Q: The target is an EAL domain-containing protein from Gammaproteobacteria: MDYLKIDGQFIRNLSQDPVDLAMVRSINEVAHILGKRTVAEFVESEAIMQQLIDLRVDYAQGFFVGQSVPLKTILQTQRQA

The starting minibinder is: MSEILREFRDFLEEYPNGREIARRFIRQLRRATGVEDEDEGEDEVEELSSGELYEAFKELLERYKNDPRLMEAFLRLVRRLKEAQ

Backbone model:
């Protein structure tokens, strides 16, 4: 399984900077078209995690989540709710 | 293709942070497309001029011009960045 780590510089400001949001959204789309899974670095808050869930990013890691955590489990639970 | 490049050029020229933003996403796109190792390309992209950024993005488009999904995704990327300004 090929993985693409999304640079933490985009993630740190994701909730505050619409440019970073636009970049993460599009980088995630490109990676998925290429058959890769995405990992967001430096996920430090619930707000950033929720945005990553909305963007369909596959994994998150950082202080808030510790090791890499599959966001797909969170997404599947929300979609079923 | 020429529409995507025109939009990208406009982004580089019209927005005060356009070059810095372009350097950041070119680095990520190169990682995503396998053009560049994760650790090695950071400094190279950081030093690119506006003309070199244009050519770097053009090379990505030329590489994937036969994949309409990626071409549409690249167009959306540029447009989203312009709209986020």

All structures and binding effects here are computed predictions, not laboratory measurements.

Do the binder swaps Leu29→Asn and Asp67→Pro compromise binding relative to the starting design, our reference?

A: Yes, predicted binding is far worse. Leu29 rests against target Val30, and Asp67, in a loop, grazes target Ile33. The candidate cannot be placed reliably on the target. A polar amide may suit the valine poorly, or proline may strain the loop; the two effects cannot be separated.

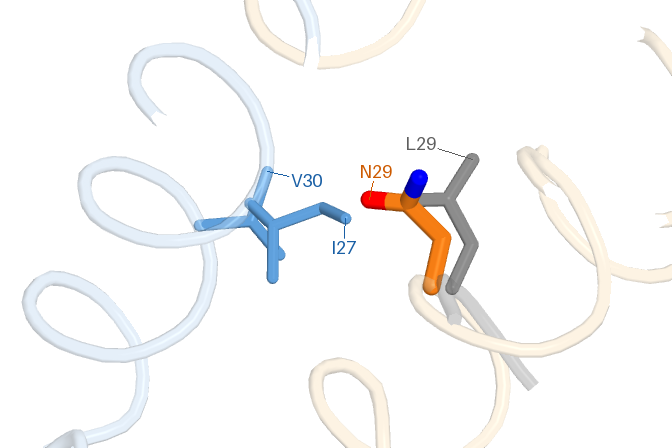
Leu29→Asn beside target Ile27 and Val30, with the old side chain gray, the new one orange and target residues blue. Only one of the repeated predictions is pictured each time, with dashes for its possible hydrogen bonds; the description keeps to bonds found in a majority of the models.

Q: True or false: relative to the reference, Arg69→Trp would favor binding.

A: False; it is predicted to disfavor binding. Both side chains lie against target Ile33, so the contacts do not explain the loss.

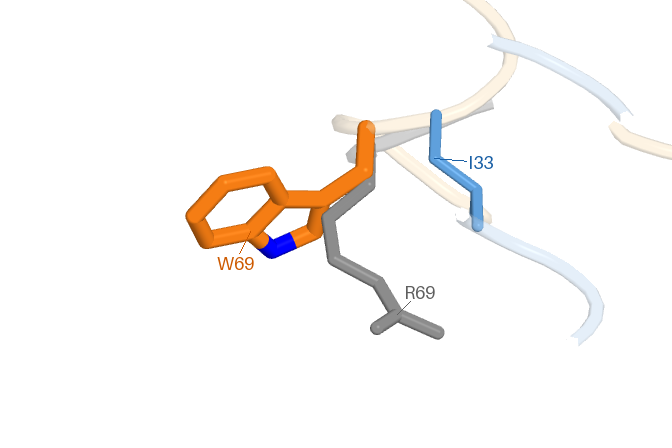
Arg69→Trp beside target Ile33.

Q: What would you expect Arg69→Lys with Phe74→Trp to do to binding strength, if anything?

A: Probably weaken it greatly. In the reference, Arg69 meets target Ile33 and Phe74 meets target Val30, but the candidate has no dependable bound arrangement. Lysine keeps the charge, which makes the bulkier tryptophan a plausible culprit, though neither swap is tested alone.

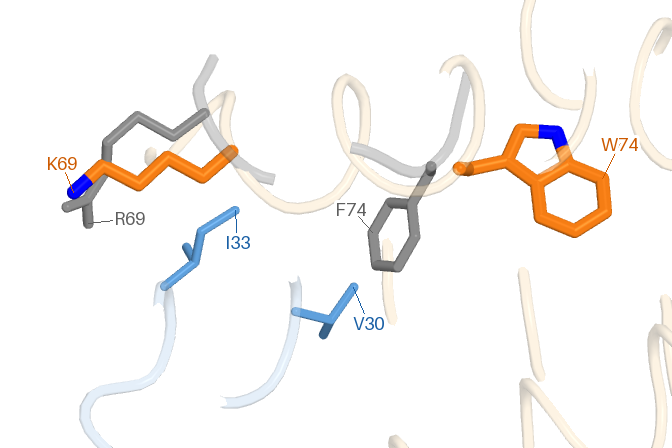
Arg69→Lys and Phe74→Trp with target Val30 and Ile33.

Q: Do Ile21→Glu and Ala73→Gly compromise binding?

A: Yes, severely in the prediction, which leaves the binder's placement uncertain. Ile21 sits against target Val19 and Met23, while Ala73 skims target Glu29, Val30 and Ile33. Glutamate brings charge to a greasy patch and glycine tends to loosen helices, so either could contribute.

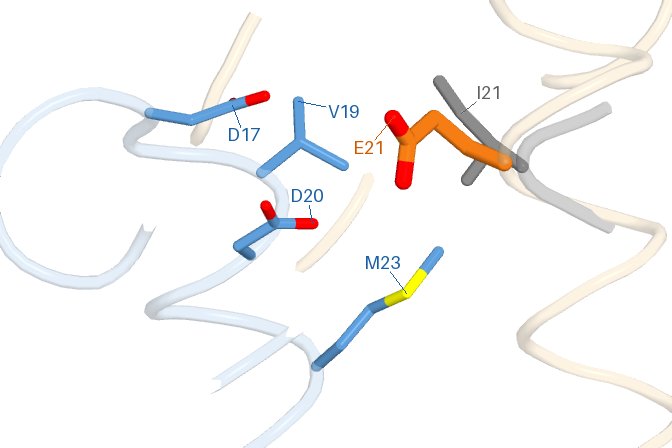
Ile21→Glu among target Asp17, Val19, Asp20 and Met23.

Q: True or false: Ile21→Thr would favor binding.

A: False; predicted binding is about the same. The smaller threonine keeps the contact with target Met23 and gives up target Val19, suggesting that a full isoleucine is unnecessary here. The starting design remains the reference.

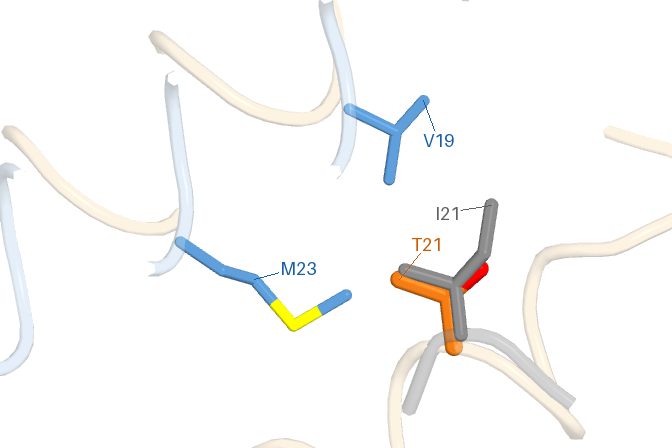
Ile21→Thr near target Val19 and Met23.

Q: What would you expect Arg23→Lys to do to binding?

A: Probably nothing. Both residues are positive, and neither holds a lasting contact with the target. Elsewhere, binder Arg31 gains a contact with target Leu4 without evident benefit, and the swap is not kept.

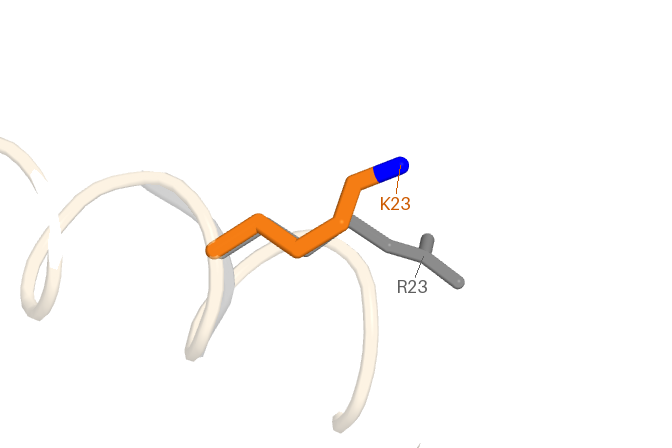
Arg23→Lys, with no target residue close enough to draw.

Q: Does Phe25→Met compromise binding?

A: No, it is a predicted improvement, and this candidate becomes the reference. Both side chains press against target Met23, while binder Ile21 loses its contact with that residue. A flexible methionine may fit there more comfortably than a rigid ring, though the contacts alone do not show why.

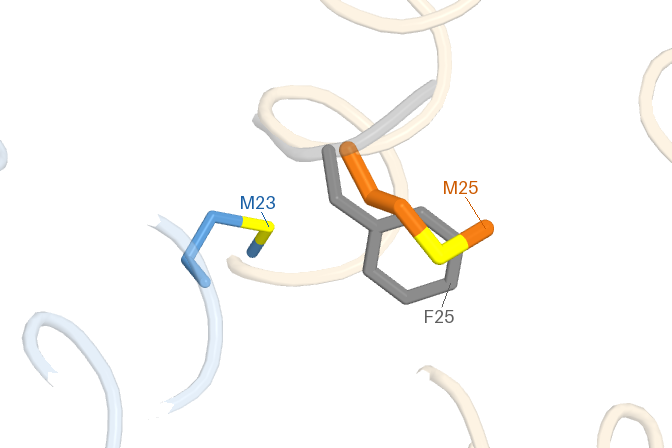
Phe25→Met against target Met23.

Q: True or false: Met25→Ile, Gln28→Asn and Arg80→Trp together would favor binding.

A: False; they are predicted to disfavor it heavily, and no trustworthy complex emerges. In the reference, Met25 touches target Met23. Gln28 hydrogen-bonds to the backbone of target Lys5 and Asp7 and leans on target Phe10 and Ile27. Arg80 forms a salt bridge with target Glu29, hydrogen-bonds to target Ser26 and lies along target Arg25 despite their like charges. Tryptophan cannot supply that salt bridge, asparagine has less reach, and isoleucine branches near the backbone; any of these might matter.

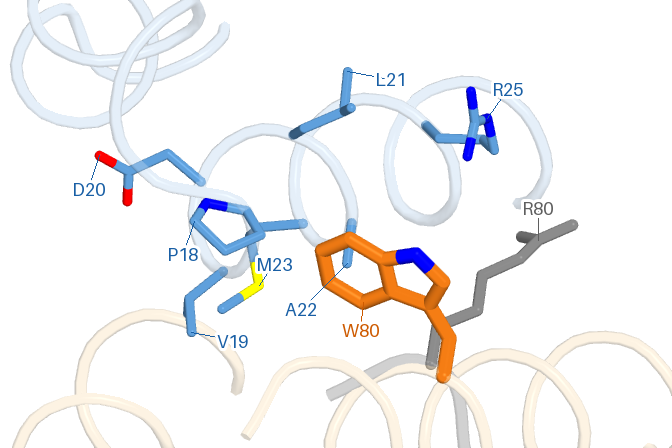
Arg80→Trp, laid onto the earlier design's pose, near target Pro18 through Met23 and Arg25.

Q: What would you expect from Ala73→Ile?

A: Probably weaker binding. Alanine only brushes target Val30 and Ile33, whereas isoleucine presses on both, plus target Ser26 and Glu29. Binder Leu77, Arg80 and Leu81 also gain contacts, but binder Leu29 and Phe74 lose target Val30, and Arg80 loses its salt bridge to target Glu29. The extra bulk seems to shift the binder away from more useful interactions.

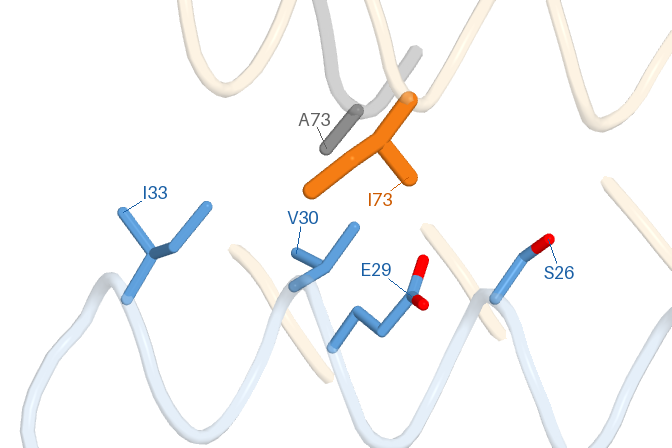
Ala73→Ile among target Ser26, Glu29, Val30 and Ile33.

Q: Does Gly34→Ser compromise binding?

A: No, it roughly matches the reference in the prediction. This loop glycine hardly reaches target Lys36, while serine makes a backbone hydrogen bond to it. That bond may merely replace one to water, and the swap is not carried forward.

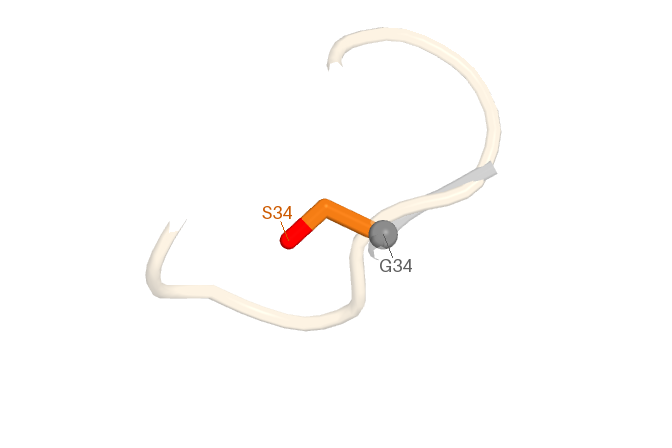
Gly34→Ser, with no target residue drawn.

Q: True or false: Thr33→Ile would favor binding.

A: False; modelled binding is essentially unaffected, so threonine stays. Both branched side chains rest on target Leu34, and threonine apparently offers enough nonpolar surface already.

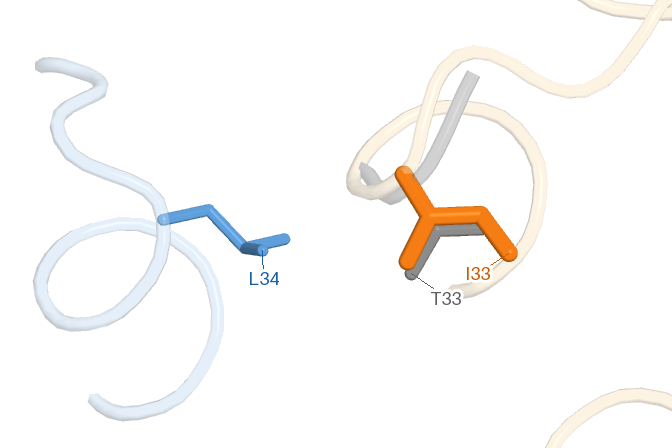
Thr33→Ile beside target Leu34.

Q: What would you expect Arg24→Asn, Gln28→Met and Leu77→Phe to do together?

A: Probably strengthen binding, making this the new reference. Asn24 keeps arginine's contact with target Phe10. Met28 gives up glutamine's hydrogen bonds to the target backbone, but retains target Phe10 and Ile27 and adds Leu4. Where Leu77 meets only target Ser26, Phe77 also reaches target Met23 and Ile27, although binder Leu81 loses Met23. Fuller coverage of this hydrophobic surface may explain the gain, but no single swap can take the credit.

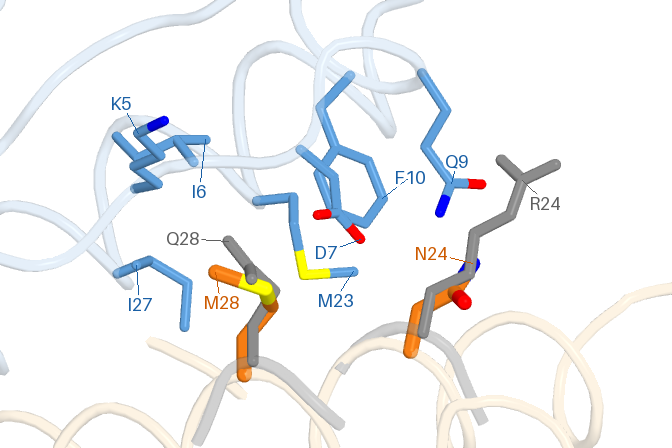
Gln28→Met and Arg24→Asn with target residues including Asp7, Phe10 and Ile27.

Q: Do Leu70→Met and Glu72→Ala compromise binding?

A: No, computed binding improves, and both join the reference. Met70 touches target Val30, Ile33 and Leu34, just as leucine does, and position 72 has no stable target contact either way. Binder Tyr64 gains target Leu34, while binder Phe74 loses target Val30. Methionine may let this patch settle differently, or alanine may steady the helix; their shares are unknown.

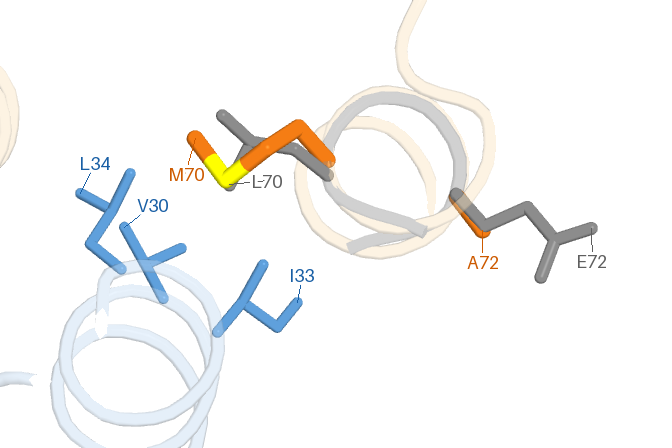
Leu70→Met and Glu72→Ala with target Val30, Ile33 and Leu34.

Q: True or false: Glu14→Asn with Ile21→Thr would favor binding.

A: False; expected binding hardly changes, and neither is kept. Position 14 has no consistent target partner before or after. Ile21 rests on target Val19, whereas threonine only skims target Val19 and Met23, again suggesting that this position tolerates a smaller, uncharged residue.

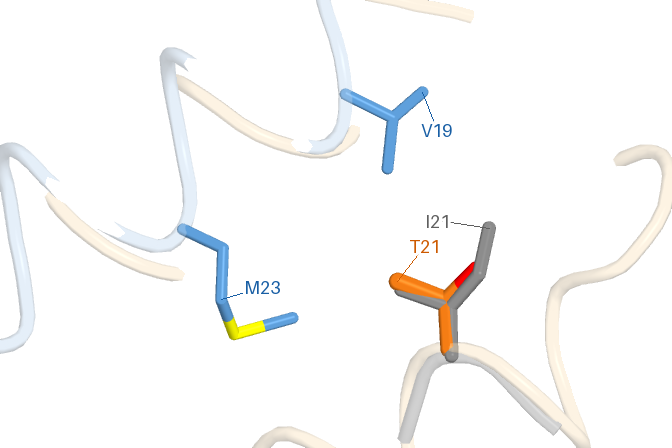
Ile21→Thr beside target Val19 and Met23.

Q: What would Phe74→Leu do to binding strength, if anything?

A: Probably nothing, so phenylalanine stays. In this reference Phe74 has no persistent target contact, and leucine just grazes target Val30. The ring appears to contribute little to this interface.

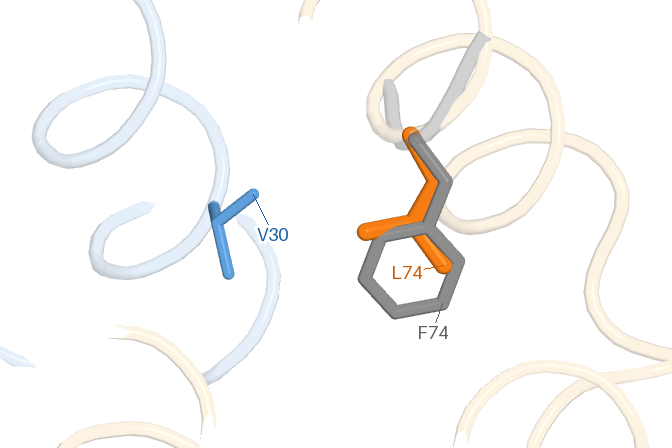
Phe74→Leu near target Val30.

Q: Do Asn24→Trp and Gln85→Leu compromise binding?

A: Yes, predicted binding is weaker. Asn24 touches only target Phe10, while tryptophan also covers target Asp7 and Gln9. Leu85 settles onto target Val19, which glutamine scarcely reaches. However, binder Arg27 and Arg31 both lose the salt bridges they make to target Asp7 in the reference. The large ring may displace them, although the paired swaps leave that uncertain.

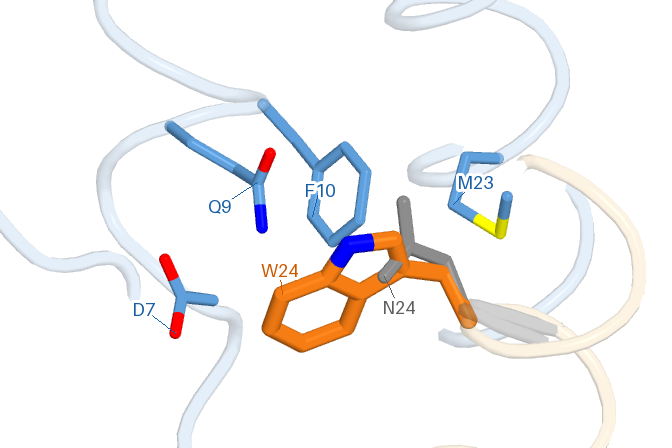
Asn24→Trp with target Asp7, Gln9, Phe10 and Met23.

Q: True or false: Val35→Met, Asp37→Gly and Glu59→Gln would favor binding.

A: False; predicted binding stays about level, and the reference stands. Positions 35 and 37 lie in a binder loop and 59 in a helix, and none engages the target steadily before or after.

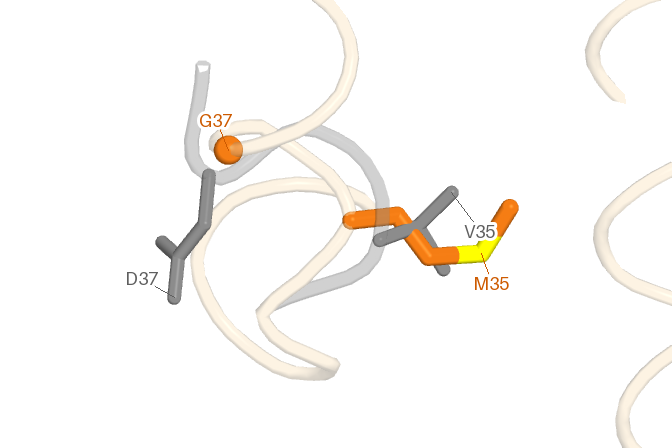
Val35→Met and Asp37→Gly, with no target residue near enough to show.

Q: Which design is best overall?

A: The one carrying Arg24→Asn, Phe25→Met, Gln28→Met, Leu70→Met, Glu72→Ala and Leu77→Phe. It is predicted to bind far better than the start, with a confidently modelled interface.

Its sequence is: MSEILREFRDFLEEYPNGREIARNMIRMLRRATGVEDEDEGEDEVEELSSGELYEAFKELLERYKNDPRMMAAFLRFVRRLKEAQ

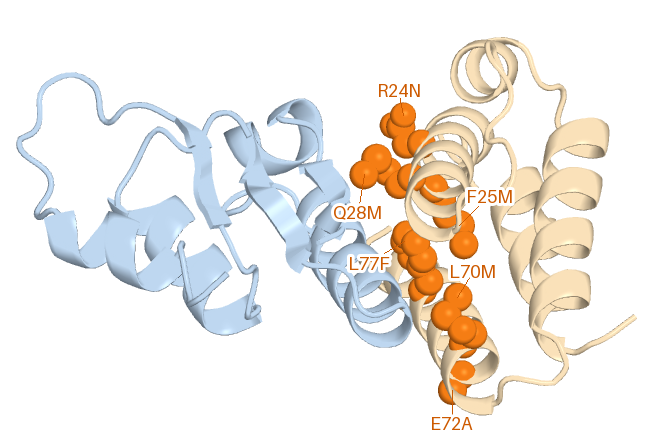
The whole final complex, with the target pale blue, the binder pale orange and side chains that differ from the start as orange spheres.

Q: What does this target want from a binder?

A: The predictions favor two helices laying nonpolar side chains across its hydrophobic face. One offers flexible Met25 to target Met23, Met28 to target Phe10 and Ile27, and Leu29 to target Val30. The other sets Met70 against target Val30, Ile33 and Leu34, and aromatic Phe77 against target Met23, Ser26 and Ile27.

Around that core, the favored design uses positive side chains: binder Arg27 and Arg31 pair with target Asp7, and binder Arg76 and Arg80 with target Glu29. Binder positions 21, 33 and 74 tolerate modest changes, while 73 fares best as alanine among the residues tried.

The predictions argue against isoleucine at binder position 73 and tryptophan at 69. Less certainly, because these come with other swaps, they discourage tryptophan at 24, 74 or 80, negative charge at 21 and a polar residue at 29. Extra contact appears to be a poor trade when it costs the surrounding salt bridges.